# Substitutions in an antibody Fv against a (2Fe-2S)-binding protein

The target was a (2Fe-2S)-binding protein from a Chloroflexota bacterium: MQDDDQNILCFCEWITRDEIIAAIPHVRDLKELRQTTRACVTCFGCEGDLDDLVAEHGHKFGTALG

The starting antibody Fv, numbered sequentially along each chain, was: VH: QVQLQQSGAELMKPGASVKISCKATGYNFKEDWLAWVKQRPGHGLEWIGEIYPYFGFTNYNEKFKGKATFTADTSSNTAYMQLSSLTSEDSAVYYCARDDGRGRSLGYWGQGTTLTVSS VL: DIQMTQTTSSLSASLGDRVTISCRASQDKPQKINWYQQKPDGTVKLLIYYASKLASGVPSRFSGSGSGTDYSLTISNLEQEDIATYFCQQSSFFVVTFGGGTKLEIK

Predicted complex (target, then binder):
């Protein structure tokens, strides 16, 4: 069993908060974040948690795009 | 039972375009990711990208941006990949594969479509 | 992008043998590692997902293991039907990459 199950944001794709945070600099906005990471695309239940994470880290959108 | 039936072999000239189809049965086509994979002799497998038909989301391997274009027809449960500006390096077997919902683990594969590009 | 290396391109073994196929990732982080079997006729089948989990319908003589950069697929008690090429695969948000494949032949 994974000791970090509490860090999983999207259980349908088994995507962690850290993985999503690492992706934010490489995408331009929430739509691209969902599309690229597949977070909350195939199931419901995590969109609120994703919105909260974006509110905290969204200032980093696009910062790795050059 | 999940099945992915691909269109038949293609013989094409350089510079042309081709569209390969992948007809899905036995699962919810429009609400699952479908991947495309290239296999050249001696080069193994290369992921081209994926499509989520319901939203029309596409993700492409950077190597194939501008080469491959994905579309899907949810009324016929058929995915398409168009390859443009064909060269001999596009000669390969192309597979579609259904993601089994576990982060790009490709649980079900089509039979493959052989593309030959010859001058 | 993470590169996946299978340094052994071809392998010969006898029926009943225990065979191990190796795969190395270019980055030292836990990855979603999958293993695939491609039969000579081109048919492809998922064997192992998440490094060690057996896919549905796959015989228990197949197993996966590894961590960090080093992963392996083990076939215990090799059977004739196991003649195939075996590919490892990693997935990330931006790209899926496959190893170069290991062709397994029966002596």
């Amino acid at each position: 069993m994974q000791d970090d199950d509490q860090n999983i944001l999207c259980f349908c794709e088994w995507i962690t908060r850290d993985e999503i945070i690492a992706a934010i600099p490489h995408v331009r906005d929430l739509k691209e974040l969902r599309q690229t990471t597949r977070a909350c695309v195939t199931c419901f239940g995590c969109e609120g948690d994703l919105d909260d994470l974006v509110a905290e880290h969204g200032h980093k959108f696009g910062t790795a795009l050059g | 039972q999940v099945q992915l039936q691909q269109s038949g072999a293609e013989l094409m000239k350089p510079g042309a375009s081709v569209k390969i189809s992948c007809k899905a049965t036995g699962y919810n086509f429009k609400e699952d990711w479908l991947a495309w994979v290239k296999q050249r002799p001696g080069h193994g497998l290369e992921w081209i990208g994926e499509i989520y038909p319901y939203f029309g989301f596409t993700n492409y391997n950077e190597k194939f941006k501008g080469k491959a274009t994905f579309t899907a027809d949810t009324s016929s449960n058929t995915a398409y990949m168009q390859l443009s500006s064909l060269t001999s390096e596009d000669s390969a077997v192309y597979y579609c594969a259904r993601d089994d919902g576990r982060g790009r683990s490709l649980g079900y594969w089509g039979q493959g479509t052989t593309l030959t590009v010859s001058s | 992008d993470i590169q996946m290396t299978q340094t052994t391109s071809s392998l010969s073994a006898s029926l009943g043998d225990r065979v191990t196929i190796s795969c190395r990732a270019s980055q030292d982080k836990p990855q979603k590692i999958n293993w695939y079997q491609q039969k000579p006729d081109g048919t492809v089948k998922l064997l192992i997902y998440y490094a060690s989990k057996l896919a549905s319908g796959v015989p228990s003589r197949f197993s996966g293991s590894g961590s960090g950069t080093d992963y392996s697929l083990t076939i215990s008690n090799l059977e004739q039907e196991d003649i195939a090429t075996y590919f490892c695969q990693q997935s990330s948000f931006f790209v899926v990459t496959f190893g170069g494949g290991t062709k397994l032949e029966i002596k």

Every structure and binding outcome described here was a computational prediction, and none was measured.

Round 1. We began with heavy-chain Y52F/T58I/R104P. In CDR-H2, Y52 rested against target V41 and T42, and the backbone of T58 hydrogen-bonded to target Q35. In CDR-H3, R104 bonded to the backbone of target T36 and lay against target R38, despite their shared positive charge. The predicted effect was negative, so the starting design remained the parent sequence. The variant could not be placed reliably on the target, leaving no contacts to show which substitution was responsible.

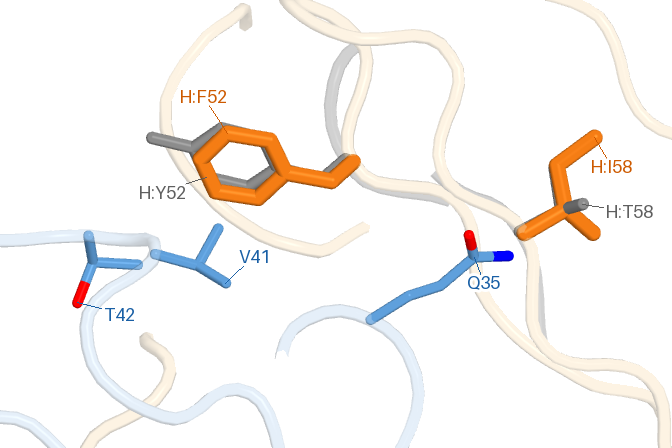
Heavy-chain Y52F/T58I, overlaid on the parent's pose near target Q35, V41 and T42, with old side chains gray, new ones orange and target residues blue. Dashes in these pictures mark polar contacts in a single prediction; the text counts only contacts that most of the models share.

Round 2. Light-chain V96Y changed a CDR-L3 valine that had no consistent contact with the target. It underperformed in silico and was dropped. No dependable binding pose emerged, so the idea that the larger tyrosine crowded its surroundings was only a guess.

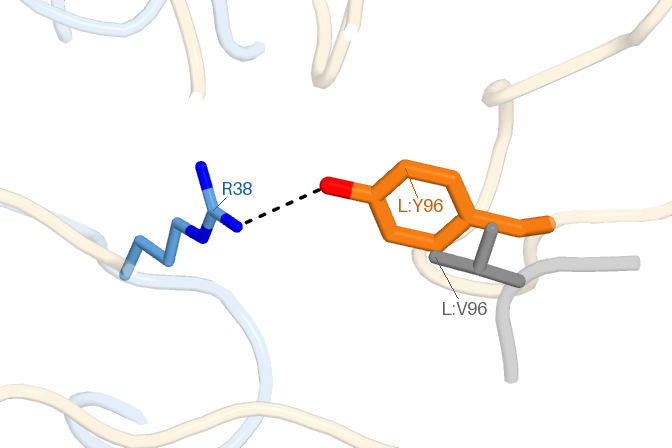
Light-chain V96Y, shown with target R38.

Round 3. Also in CDR-L3, light-chain F94L replaced a ring that lay against target A23, H26 and T36. Predicted binding was essentially unchanged, and the parent sequence was kept. The leucine only grazed T36, and neighboring light-chain F93 lost its contact with target E19. Those contacts apparently contributed little.

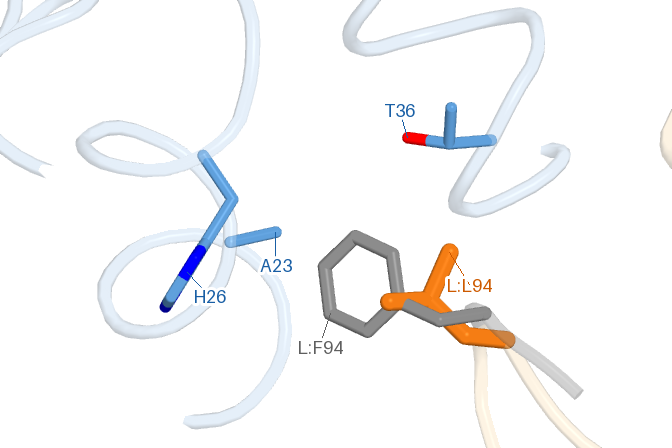
Light-chain F94L beside target A23, H26 and T36.

Round 4. Heavy-chain G101I came together with light-chain Y50F. The glycine, in CDR-H3, brushed target C12, while the tyrosine, in CDR-L2, leaned on target W14. The pair was predicted to diminish binding and was discarded. The antibody shifted: I101 met target R38, and F50 made no stable contact. Heavy-chain E50 lost its salt bridge to R38, and heavy-chain W33 left R38 and V41. New contacts with target T36 and E32 evidently did not compensate. Added bulk near R38 may have displaced its partners, though the missing tyrosine hydroxyl could also have mattered.

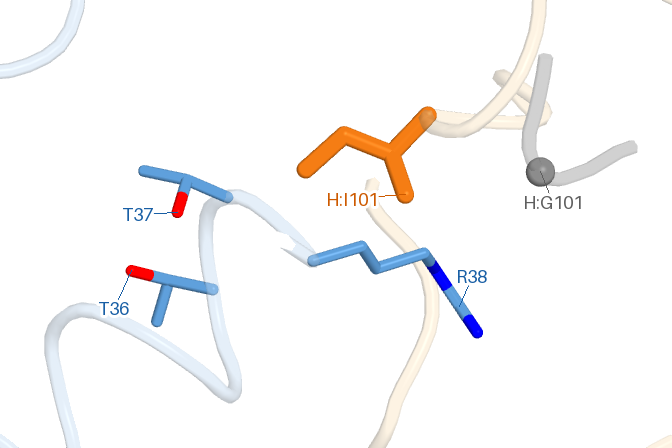
Heavy-chain G101I near target T36, T37 and R38, with the parent overlaid on the new pose.

Round 5. Heavy-chain R104P was next tried alone, replacing the arginine that bonded to the backbone of target T36 and pressed against R38. Its predicted effect was negative, and the arginine stayed. Proline made no hydrogen bond and scarcely reached R38. Any relief of charge repulsion was probably outweighed by the lost contacts, or by the restriction proline places on a loop's backbone.

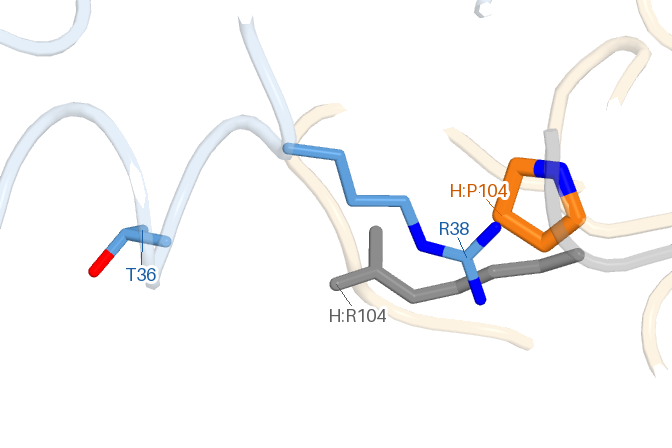
Heavy-chain R104P with target T36 and R38.

Round 6. Heavy-chain Y52F/T58I supplied the remainder of the first round, changing the ring against target V41 and T42 and the residue whose backbone bonded to Q35. This variant outperformed the parent sequence in silico and took its place. Both positions kept their contacts, as one might expect when those depend on a ring and a backbone. Nearby, heavy-chain F57 gained contact with target K31, and heavy-chain N59 added a hydrogen bond to Q35. The more hydrophobic pair may have settled CDR-H2 against this helix, but neither substitution could be credited alone.

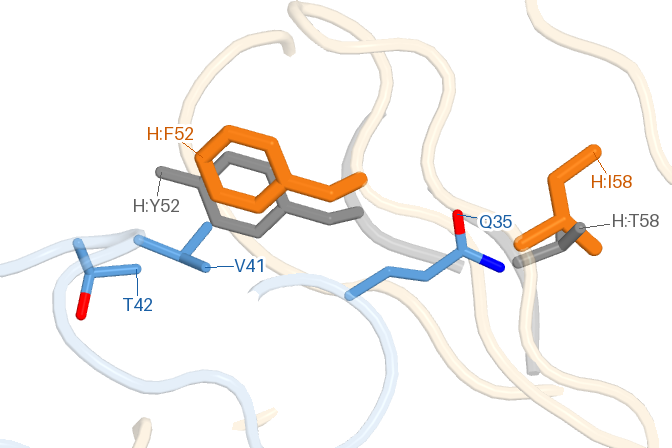
Heavy-chain Y52F/T58I beside target Q35, V41 and T42.

Round 7. Heavy-chain W33F/R102N altered the CDR-H1 tryptophan lying against target R38 and V41, and a CDR-H3 arginine that skimmed target E13. Binding was predicted to diminish sharply, and neither substitution was kept. F33 still touched R38 and V41 and even reached T42, while N102 had no lasting contact. These modest changes did not readily explain so large a loss. Tryptophan's broader ring may have covered R38 better, or the arginine's charge may have helped near acidic E13.

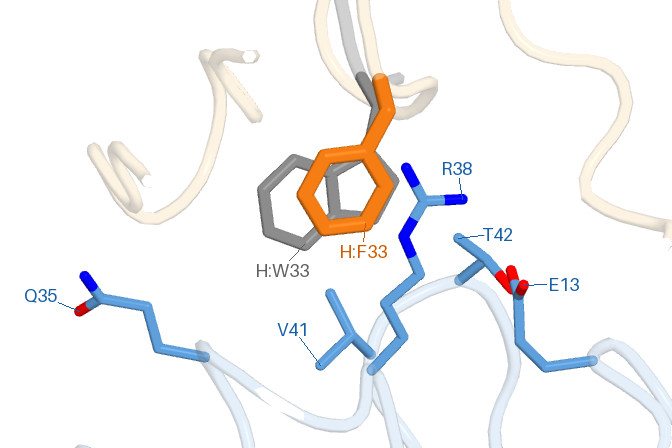
Heavy-chain W33F among target E13, Q35, R38, V41 and T42.

Round 8. Heavy-chain G103Y was combined with light-chain Y50L/F94W. G103, in CDR-H3, lightly touched target E13, Y50 rested on W14, and F94 met H26 and T36. The predicted effect was strongly negative, and the parent sequence stood. With no trustworthy pose, the cause remained open. Two positions had gained bulk and the third had lost its aromatic ring, and any of these changes could have spoiled the fit.

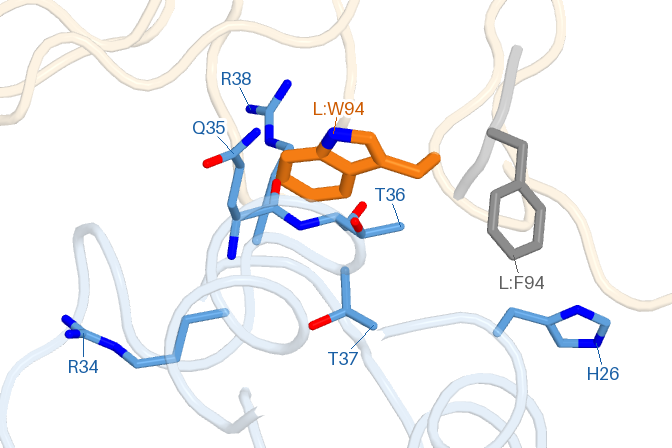
Light-chain F94W, overlaid on the parent's pose near target H26 and R34 through R38.

Round 9. Light-chain V96Y returned, now alongside the two retained CDR-H2 substitutions, with the valine still lacking a regular target partner. It again underperformed in silico and was set aside. This time the tyrosine hydrogen-bonded to target R38, and heavy-chain R104 gained a bond to the backbone of target T37. Extra bonds did not account for a loss, and accommodating the large ring perhaps cost more than they returned.

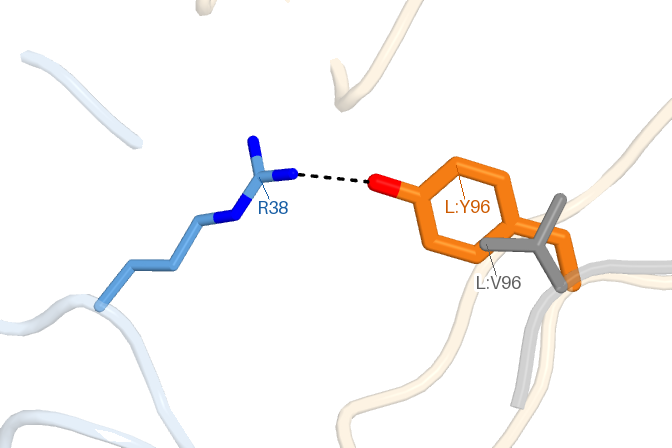
Light-chain V96Y and target R38.

Round 10. One position earlier in CDR-L3, light-chain V95P replaced another valine with no persistent target contact. It was predicted to diminish binding greatly and was not retained. No reliable pose was found. Proline may have distorted the loop that presented light-chain F93 and F94 to the target.

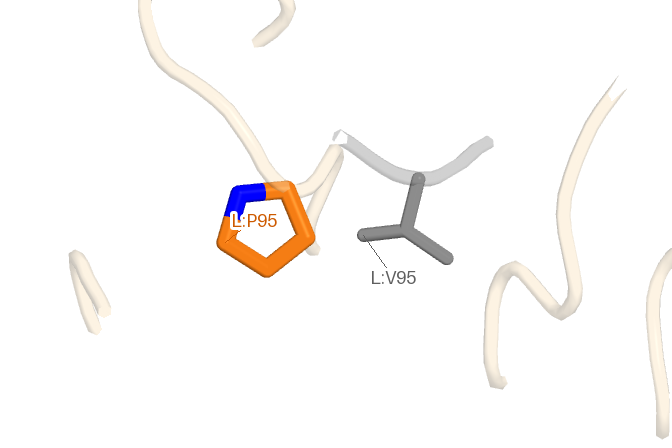
Light-chain V95P, with no target residue close enough to draw.

Round 11. Heavy-chain Y54K was joined by light-chain P30R/F94L. Neither Y54 in CDR-H2 nor P30 in CDR-L1 engaged the target consistently, while F94 touched H26 and T36. The combination was predicted to boost binding and became the parent sequence. R30 formed a salt bridge with target E19 and a hydrogen bond to the backbone of W14. Light-chain K32 also settled against W14, and light-chain Y50 bonded to the backbone of target C12. L94 kept T36, and K54 found no partner. The arginine seemed the likeliest contributor, since its length and charge suited this acidic patch, but it was never tested alone.

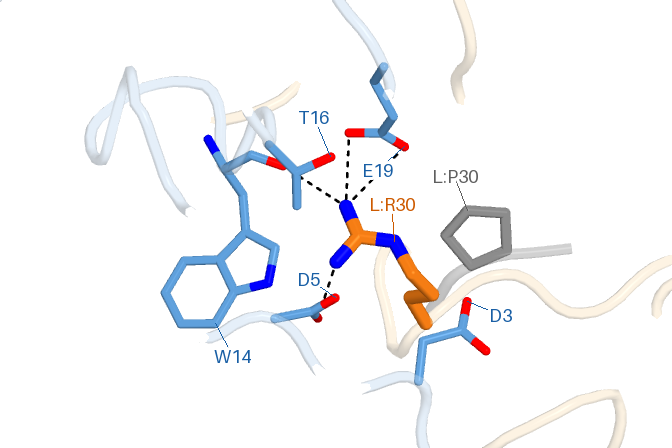
Light-chain P30R with target D3, D5, W14, T16 and E19.

Round 12. Light-chain R30G/Y50S replaced the arginine linked to target W14 and E19, and the tyrosine that bonded to C12 and lay against W14. The variant underperformed by a wide margin in silico and was rejected. Glycine lost both of the arginine's interactions, serine still touched W14 but lost the C12 bond, and light-chain F93 came away from target I15. This supported a role for the polar network around W14, without separating the two substitutions.

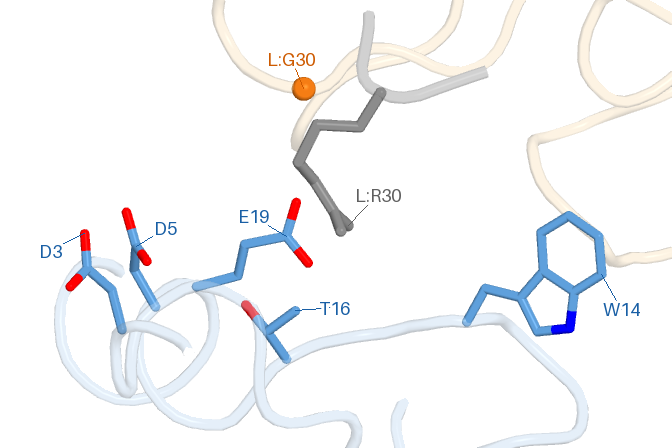
Light-chain R30G with target D3, D5, W14, T16 and E19.

Round 13. Heavy-chain D32Y changed a CDR-H1 aspartate that made no sustained contact with the target. The predicted effect was positive, and the substitution entered the parent sequence. Tyrosine made no sustained contact either, so direct interactions did not explain the gain. Removing a negative charge may have helped against an acidic target, or the ring may have supported the loop carrying heavy-chain W33.

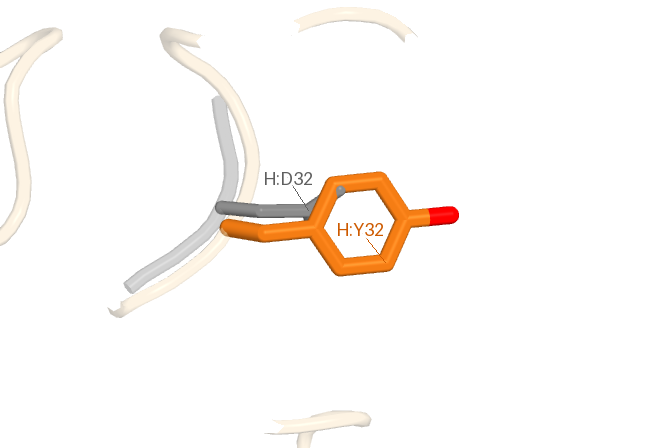
Heavy-chain D32Y, with no target residue near enough to show.

Round 14. Heavy-chain G103R was paired with light-chain F93Q. By now the glycine's backbone hydrogen-bonded to target E13, while F93, in CDR-L3, sat against A23 and T37. A strongly negative predicted effect left the parent sequence unchanged. The pose moved, with R103 against target I15 and Q93 just reaching E19. Light-chain R30 lost its links to W14 and E19, and light-chain L94 lost T36. Either sacrificing glycine's flexibility or making a hydrophobic contact polar could have unseated the light chain.

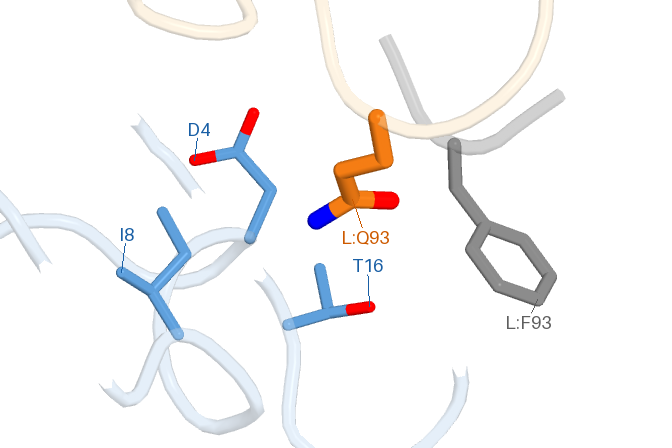
Light-chain F93Q near target D4, I8 and T16, with the parent overlaid on the new pose.

Round 15. Heavy-chain E31F accompanied light-chain Y50H. E31, in CDR-H1, only brushed target T42, whereas Y50 bonded to the C12 backbone and leaned on W14. Together they were predicted to diminish binding, and both were dropped. F31 remained marginal at T42. H50 kept contact with W14 and hydrogen-bonded to it, but lost C12. The shorter histidine may have been unable to span both residues, although an exposed phenylalanine could also have carried a cost.

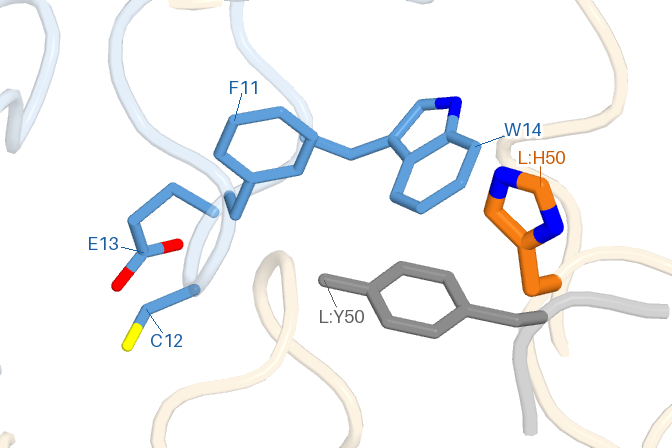
Light-chain Y50H beside target F11, C12, E13 and W14.

Round 16. Heavy-chain R104P was tried on the current parent sequence, where the arginine still lay against target R38 but no longer bonded to T36. It underperformed severely in silico and was discarded. Proline hardly touched R38. Although heavy-chain R102 gained contact with target W14, light-chain R30 lost its bonds to W14 and E19, and light-chain Y50 lost its bond to C12. With no T36 bond to lose here, the recurring penalty more likely reflected lost contact with R38 or an altered CDR-H3 shape.

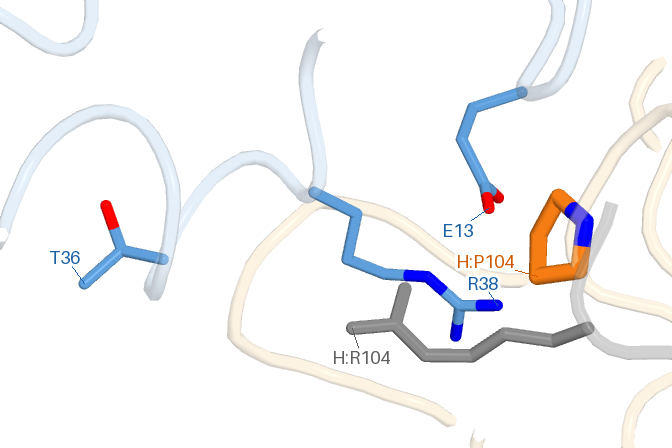
Heavy-chain R104P with target E13, T36 and R38.

The best design was the one from round 13, carrying heavy-chain D32Y/Y52F/Y54K/T58I and light-chain P30R/F94L. It far outperformed the starting design in silico, and its interface was modelled with confidence.

Its sequence was: VH: QVQLQQSGAELMKPGASVKISCKATGYNFKEYWLAWVKQRPGHGLEWIGEIFPKFGFINYNEKFKGKATFTADTSSNTAYMQLSSLTSEDSAVYYCARDDGRGRSLGYWGQGTTLTVSS VL: DIQMTQTTSSLSASLGDRVTISCRASQDKRQKINWYQQKPDGTVKLLIYYASKLASGVPSRFSGSGSGTDYSLTISNLEQEDIATYFCQQSSFLVVTFGGGTKLEIK

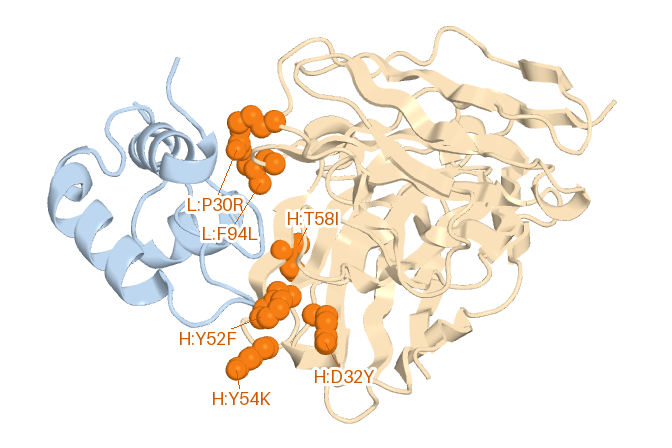
The whole final complex, with the target pale blue, the antibody pale orange and side chains that differ from the start as orange spheres.

So what did this target want from a binder? Around target R38, the predictions favored acidic partners at heavy-chain E50 and D99, a broad aromatic ring at heavy-chain W33 and the long side chain of heavy-chain R104. Beside them, heavy-chain F52 and F57 supplied hydrophobic rings for target V41, T42 and the helix from K31 to Q35, while heavy-chain N59 and the I58 backbone hydrogen-bonded to Q35.

Around target W14, the favored design offered polar partners for the loop's backbone: light-chain R30, which also paired with target E19, light-chain K32 and Y50, and a glycine at heavy-chain 103. Light-chain F93 gave target A23 and T37 a hydrophobic surface, whereas leucine sufficed at light-chain 94. Away from direct contact, tyrosine was preferred to aspartate at heavy-chain 32.

The predictions argued most clearly against proline at heavy-chain 104 or light-chain 95, and against tyrosine at light-chain 96. Enlarging heavy-chain G101 or G103, or replacing heavy-chain W33 or light-chain R30, Y50 or F93, also looked unfavorable, though that evidence came only from combined substitutions. Overall, predicted binding improved when the interactions around target R38 and W14 were both preserved, and a new contact alone was no guarantee of a gain.